Engineer: The target is a KaiC domain-containing protein from a Candidatus Aenigmatarchaeota archaeon.

Target sequence: MPRMDGIERTPSGIKGLDTLLKGGFPKYSTILISGTPGTGKTILSIQFLVNGALEYKEKGVYISLEEDVNRIKKYMYTTFGWPLEELQKKGKLILVKSDIYDFEVFKNLIESNVEKIGAERIVIDPLTVISLFFERPLDIRRSLLDLDKLLKRLNCTTLLTCEIPEGTNAISSFGIEEFTCDGIILLSYFPGLSPRGITIRKMRATDHATEIYPFEIKSGKGIVVYPTEKLFK

Starting minibinder: GHRERFRRALRDLDDFNRDAGVDARHAEQFEDVLRYLARKSAQGVNIDFDAIFNEIMAIISFLGFTDREKAHLRRVLRQVV

Computed backbone of the complex, before any changes:
């Protein structure tokens, strides 16, 4: 793994993105992938795991809080050729849905699956649904801190997806993710204009680019980021 | 016409950037947005300005603009649409 700045990195393997990240995510970091519906959050997150398994020998765990994992496997195979079922059978990935809205059960699900295969990459998708585990907003805030503590202990690089309602200018679901996550990536869609944009809002220990860059979601390939182009050109 | 509206909006954007203390990098980004919107409008592209503005505000939320500054920037960019 290249180390451009003395900080160990987890490469995303996503074309163009690692350029913006100066080699990849800081290893063992927790990164929020934020955007409105349809901007590509799940695709980016699955691509991260697939690239980990296929290109970097880093096993991964995908935890769905909403979508059925069989539907995800089928969609990703059909659209991008990503062999999620095969990778799971080989013990390279685990894809699991959390069916019980209990935060302690959820944490045990994460820990047990990471340990089962020796995962180095985690995706939780979408983190937004965690609100269903609690009746009080204060409990959500505390749970996010506890979750970060668990993820740091597991020695994994983690992506958390966060869905933002259309028609708002929010960048997170609960307003505290900016303070607990090591990085924030915002995915944007501009109807009728350039198709999609990616912005690195925050990335600890990284002198990252701060502009918005164009990206595409390409059939058969996944997300491709163009780090030398301007979105509004 | 379109050219006159663009020139006026560009001057107003320069004033906004100065008044709001926008650094050079983000000032350039706002100008890029303005030029892009002006070009698309001149081509007859149907622009959903409110949706685009909301996405832009999400991207730059860390700049901490006041509601007055957000409304001012909205008015400046809307001139070319």
């Amino acid at each position: 793994m290249p180390r451009m700045d003395g900080i160990e990195r987890t490469p995303s393997g996503i074309k163009g993105l690692d350029t913006l990240l100066k080699g990849g995510f800081p290893k063992y970091s927790t990164i929020l992938i934020s955007g409105t519906p349809g901007t590509g959050k799940t695709i980016l997150s699955i691509q991260f795991l697939v690239n980990g398994a296929l290109e970097y020998k880093e096993k991964g765990v995908y935890i769905s809080l909403e979508e059925d994992v069989n539907r995800i496997k089928k969609y990703m195979y059909t659209t991008f050729g990503w062999p999620l079922e095969e990778l799971q059978k080989k013990g390279k990935l685990i894809l699991v849905k959390s069916d019980i809205y209990d935060f302690e059960v959820f944490k045990n699900l994460i820990e047990s699956n990471v340990e089962k295969i020796g995962a180095e990459r985690i995706v939780i998708d979408p983190l937004t649904v965690i609100s269903l585990f609690f009746e009080r907003p204060l409990d959500i805030r505390r749970s996010l801190l506890d979750l970060d503590k668990l993820l740091k202990r597991l020695n994994c690089t983690t992506l958390l997806t966060c869905e933002i309602p259309e028609g708002t200018n929010a960048i997170s679901s609960f307003g505290i993710e900016e303070f607990t996550c090591d990085g924030i990536i915002l995915l944007s869609y501009f109807p009728g204009l350039s198709p999609r944009g990616i912005t690195i809002r925050k990335m600890r220990a990284t002198d990252h680019a701060t502009e918005i860059y164009p990206f595409e979601i390409k059939s058969g390939k996944g997300i491709v980021v163009y780090p030398t182009e301007k979105l509004f050109k | 016409g379109h050219r006159e509206r663009f020139r006026r909006a560009l001057r107003d954007l320069d004033d906004f950037n100065r008044d709001a203390g926008v650094d050079a990098r983000h000032a350039e980004q706002f100008e890029d947005v303005l030029r892009y919107l002006a070009r698309k409008s001149a081509q007859g592209v149907n622009i959903d300005f409110d949706a685009i503005f909301n996405e832009i505000m999400a991207i730059i939320s860390f700049l901490g603009f006041t509601d007055r500054e957000k409304a001012h920037l909205r008015r400046v960019l809307r001139q070319v649409v």

Analyst: All structures and binding outcomes here are computed predictions, not measurements.

Engineer: The first trial makes two swaps in the binder's helix 3, I52F and A58I. Which way does affinity move?

Analyst: Upward, by a large predicted margin, so this becomes the parent, the design that further swaps are made on. F52 keeps isoleucine's contacts with target F190 and L193 and also reaches F232. A58 lay against target N169, with a backbone hydrogen bond to R201; I58 instead meets target I164 and L186. Binder I56 gains packing too, though binder S61 loses its bond to target R201. Both larger side chains plausibly cover more hydrophobic surface, but neither can be credited alone.

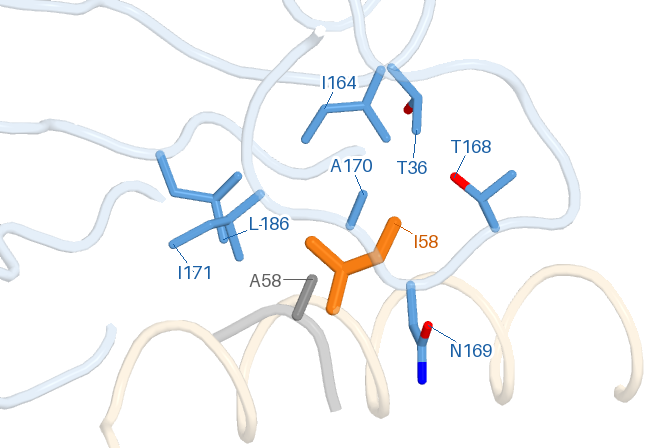
A58I near target I164, N169 and L186, with the old side chain gray, the new one orange and target residues blue. Only one of the repeated predictions is pictured each time, with dashes for its possible hydrogen bonds; the text goes by what most predictions agree on, which may be fewer bonds.

Engineer: Would R39D, in helix 2, raise or lower binding relative to the parent?

Analyst: Neither; predicted binding is about the same, and the parent stays. R39 hydrogen-bonds to the backbone of target K233, while aspartate finds no lasting partner. That bond to the very end of the target chain seems to contribute little.

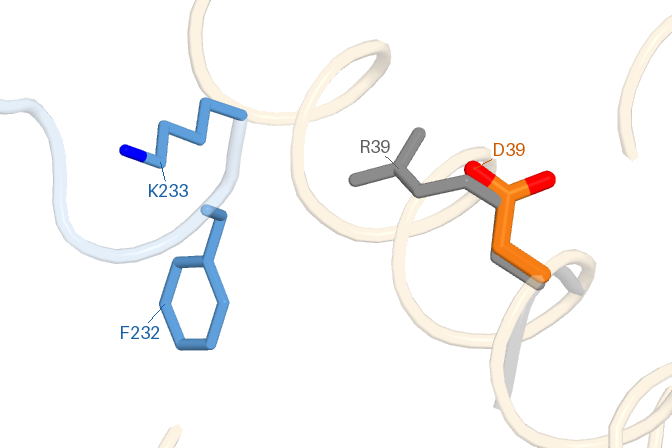
R39D beside target F232 and K233.

Engineer: Is S61N, in helix 3, likely to strengthen binding?

Analyst: No, it is predicted to be neutral and is not kept. Serine only grazes target N169 and I171. The longer asparagine bonds to the N169 backbone and rests against I171, and binder Y36 gains a bond to the backbone of target S194. These hydrogen bonds may simply replace ones made with water.

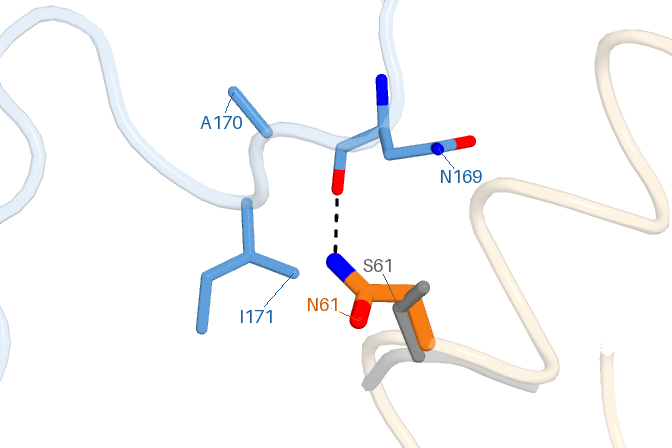
S61N with target N169, A170 and I171.

Engineer: If K40Y is made in helix 2, does binding suffer?

Analyst: Yes, it is expected to suffer, so lysine stays. Both side chains lie against target L193, and the contacts don't explain the loss. A rigid ring may fit there less comfortably than a flexible chain.

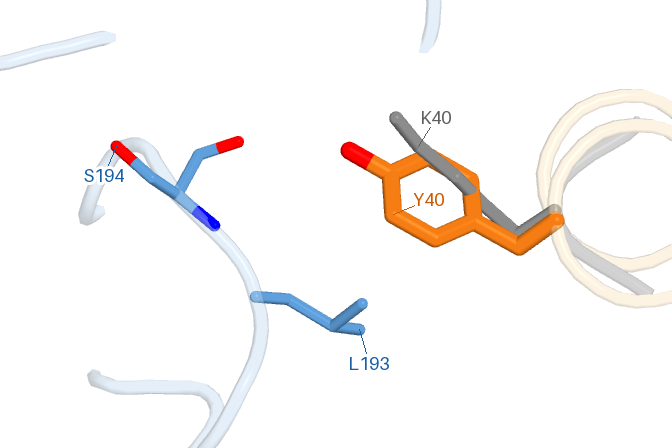
K40Y next to target L193 and S194.

Engineer: Which better describes D32V, also in helix 2: stronger than the parent, or weaker?

Analyst: Neither; it is modelled as equivalent and is left out. The salt bridge from D32 to target K230 gives way to valine packing against target F232, and binder Q29 loses its bond to the backbone of target T210. The hydrophobic gain may offset the polar losses.

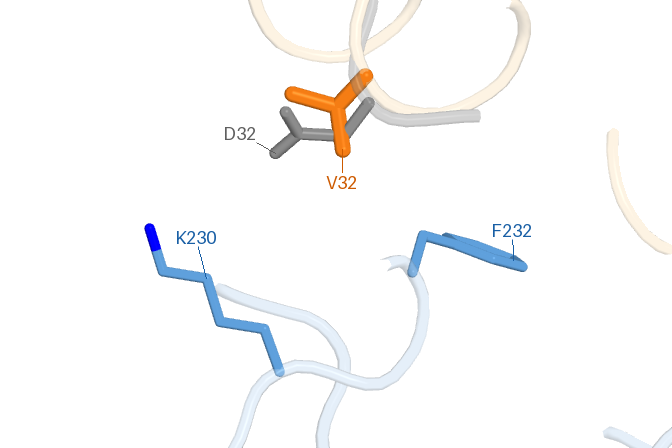
D32V with target K230 and F232.

Engineer: If we pair D32V with A51F in helix 3, do we lose affinity?

Analyst: Yes, predicted affinity falls, and the pair is dropped. V32 again trades target K230 for F232, while F51 touches target P191 just as alanine did. Binder Y36 and I47 gain contact with target L193, but binder R25 and Q29 lose their bonds to target T210. Since D32V alone is neutral, A51F looks responsible, at least in this pairing. Its ring adds bulk without finding a new partner.

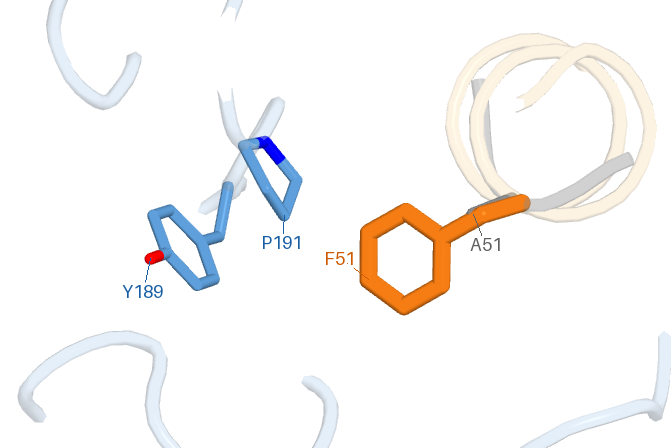
A51F near target Y189 and P191.

Engineer: In which direction does Y36S, in the binder's helix 2, shift affinity?

Analyst: Neither direction, by prediction, so tyrosine remains. Serine still touches target F232. Binder L37 and I47 now meet target L193, and binder V45 meets G192, while binder Q29 and F62 give up some contacts. Neighbours may be compensating for the missing ring.

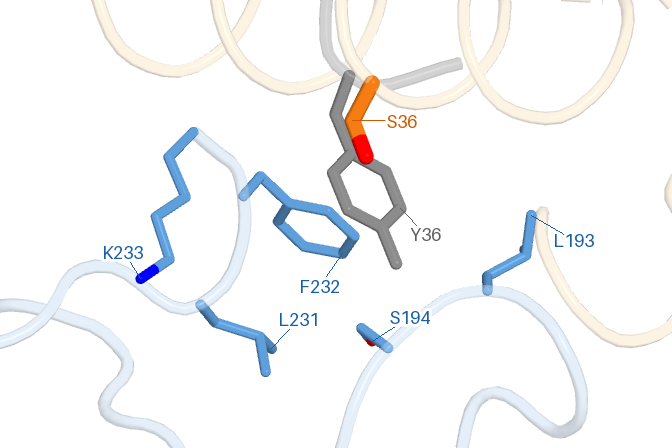
Y36S among target L193, S194 and F232.

Engineer: Should we expect V45D, in a binder loop, to raise or lower binding?

Analyst: Lower it, according to the prediction, and it is not carried forward. Valine just brushes target G192 and L193; aspartate holds no stable contact. So small a contact hardly explains the drop, though a charge may be unwelcome beside that nonpolar patch or may alter the loop.

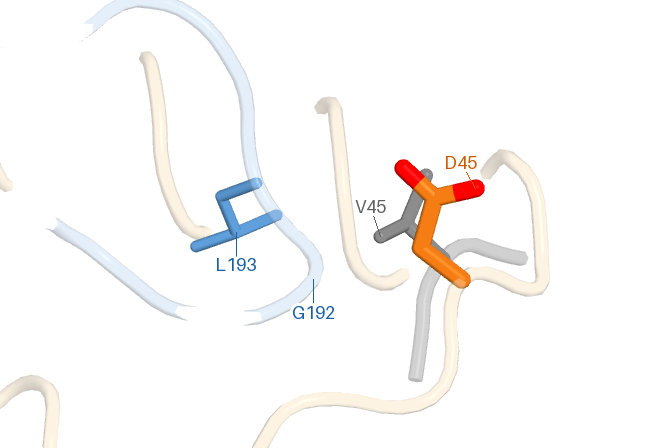
V45D by target G192 and L193.

Engineer: Is V33M, in helix 2, likely to tighten binding?

Analyst: No, the computed effect is neutral, and valine stays. Either residue sits against target F232. Methionine's extra length reaches nothing new, so a small hydrophobic side chain appears sufficient.

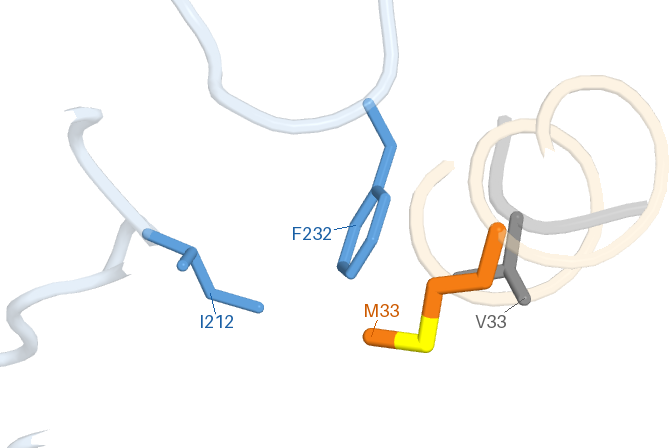
V33M with target I212 and F232.

Engineer: Would binding suffer with I58Y in helix 3?

Analyst: Yes, predicted binding weakens, so the parent keeps isoleucine. Tyrosine retains target L186 but leaves I164 for N169 and A170, bonding to the A170 backbone. Binder E55 also loses its bond to target T36, and binder I59 and F62 lose contact with target L186 and I185 respectively. The long, polar-tipped ring probably fits poorly where isoleucine nestles, unsettling its neighbours.

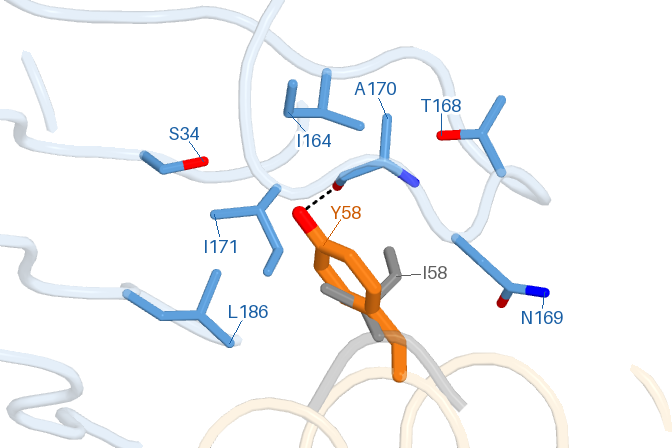
I58Y among target I164, N169, A170 and L186.

Engineer: Take R39V in helix 2 with E55K in helix 3. Is that a stronger or a weaker binder than the parent?

Analyst: A weaker one, as modelled, and neither swap is kept. V39 loses the bond to the backbone of target K233. E55 bonded to target T36 and lay against Y189 and F190; lysine keeps F190, bonds to the Y189 backbone and forms a salt bridge with target E166. Elsewhere, binder R25 and Q29 lose their bonds to target T210, and binder I58 leaves target I164. Because R39D is tolerated, suspicion falls on E55K, though no trial isolates it. A new salt bridge need not repay what is lost around it.

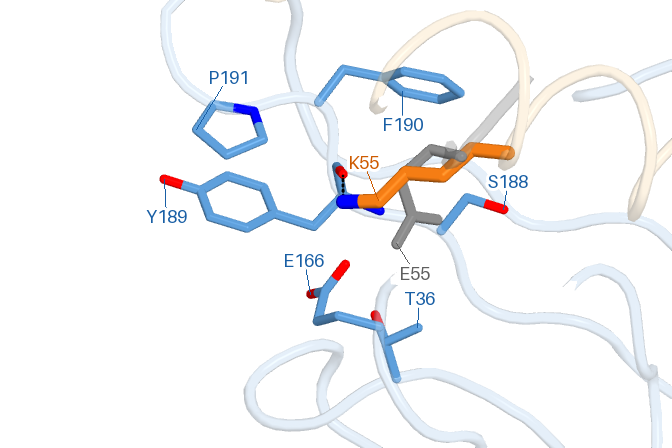
E55K with target T36, E166, Y189 and F190.

Engineer: If we make I58T and F62M together in helix 3, does it cost affinity?

Analyst: Yes, computed affinity drops, and the parent stands. Methionine keeps all of phenylalanine's target partners: I171, I184, I185, L186, T199 and R201. Threonine holds target L186 but loses I164, and binder I59 also slips off L186. The smaller, more polar residue at 58 is the likelier cause, but the two swaps are not separated.

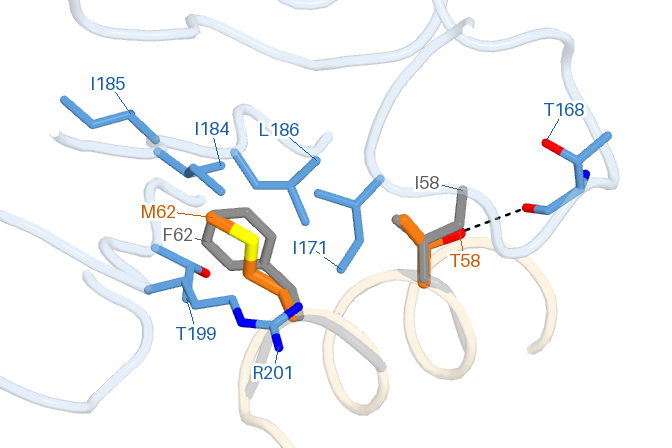
F62M and I58T near target I171, I184, L186 and R201.

Engineer: Which way does R74H, in helix 4, move affinity?

Analyst: Neither way; it is predicted to hold, and the swap is set aside. Arginine only skims target N169, and histidine makes no persistent contact, so there is apparently little to lose.

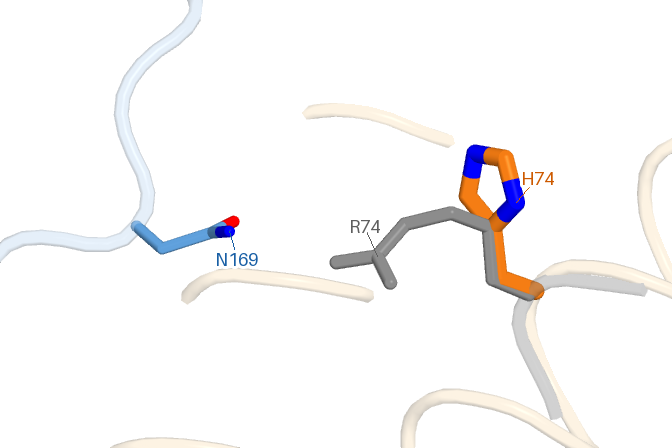
R74H near target N169.

Engineer: Back in helix 3, would F62V raise or lower binding?

Analyst: Neither; binding is expected to stay level, and the parent is unchanged. Valine loses target I184 and I185 but still meets I171, L186, T199 and R201. That suggests the ring's extra reach brings little net benefit.

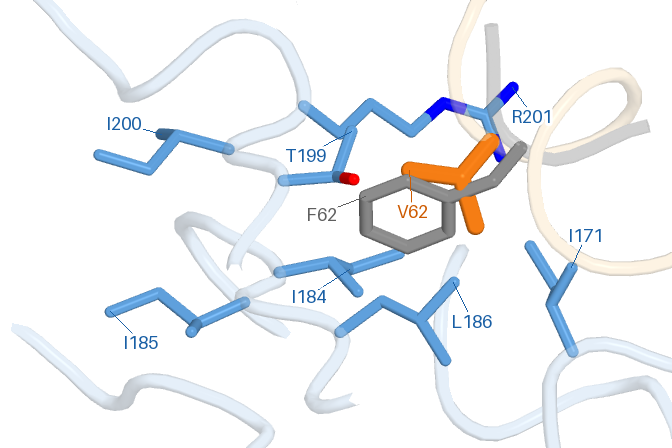
F62V among target I171, I184, I185, L186, T199 and R201.

Engineer: Is F62P likely to strengthen binding?

Analyst: Yes, that is the prediction, and it becomes the new parent. Proline leaves the target's hydrophobic patch around I184, keeps R201 and settles against H208 and T210. The backbone of binder I58 now bonds to target R201, and binder H26 takes over from R25 and Q29 in bonding to target T210. Binder Y36 regains target L193, while binder I59 loses L186. Since valine gives no gain, smaller size alone is an unlikely explanation. Proline restricts the backbone and lacks an amide hydrogen, so it may reshape this part of helix 3 to sit better against R201.

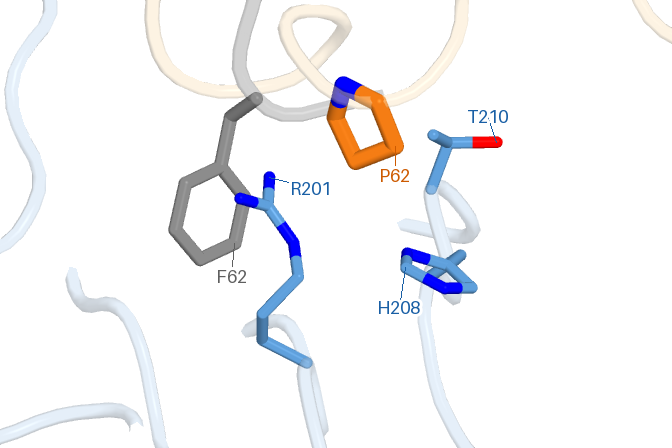
F62P with target R201, H208 and T210, the old binder overlaid on the new pose.

Engineer: If I60F is made in helix 3 of that parent, does binding suffer?

Analyst: No, predicted binding improves, and the swap is kept. Isoleucine hardly reaches target R201 and T210, whereas phenylalanine rests against T210. Binder E55 also picks up packing with target Y189. The larger ring plausibly closes a gap, covering the threonine's methyl group.

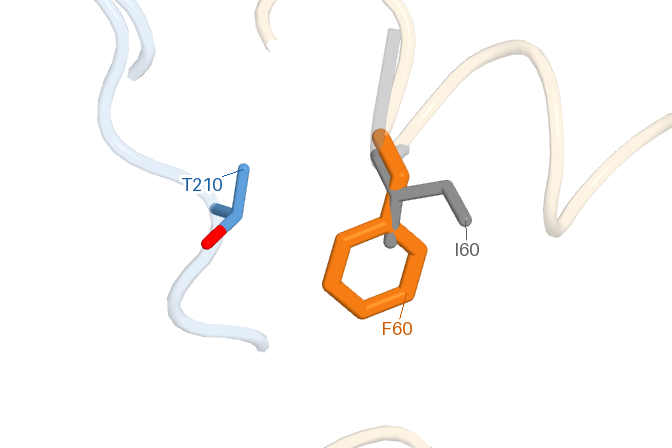
I60F beside target T210.

Engineer: Which design is best overall?

Analyst: The one carrying I52F, A58I, I60F and F62P, which is predicted to bind far better than the start, with a confidently modelled interface.

Its sequence: GHRERFRRALRDLDDFNRDAGVDARHAEQFEDVLRYLARKSAQGVNIDFDAFFNEIMIIFSPLGFTDREKAHLRRVLRQVV

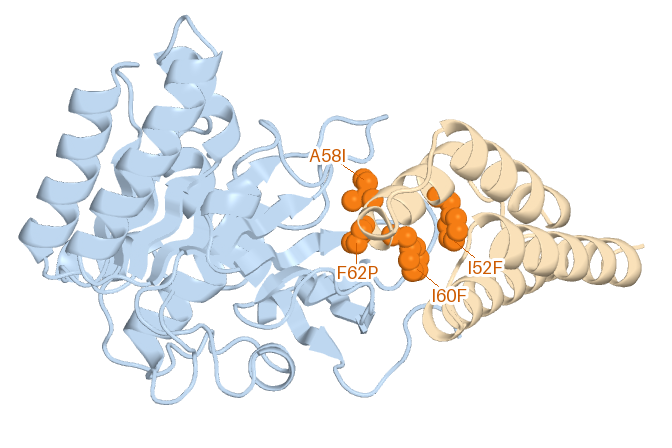
The whole final complex, with the target pale blue, the binder pale orange and side chains that differ from the start as orange spheres.

Engineer: What does this target want from a binder?

Analyst: The predictions favor hydrophobic packing from helix 3. Aromatic F52 and aliphatic I56 cover the target patch formed by F190, L193 and F232, supported by V33, Y36 and K40 from helix 2. Binder position 58 seems to suit a branched, nonpolar side chain against target I164 and L186, although its gain comes jointly with F52. Phenylalanine at 60 and proline at 62 are favored beside target T210, with the nearby binder backbone hydrogen-bonding to target R201.

They also favor keeping a small residue at binder position 51 and glutamate at 55, bonded to target T36, though both lessons rest on paired swaps. They argue against tyrosine at binder positions 40 or 58, aspartate at 45 and probably threonine at 58. Binder positions 32, 33, 36, 39, 61 and 74 tolerate the single swaps tried, and an added hydrogen bond or salt bridge is no guarantee of better predicted binding.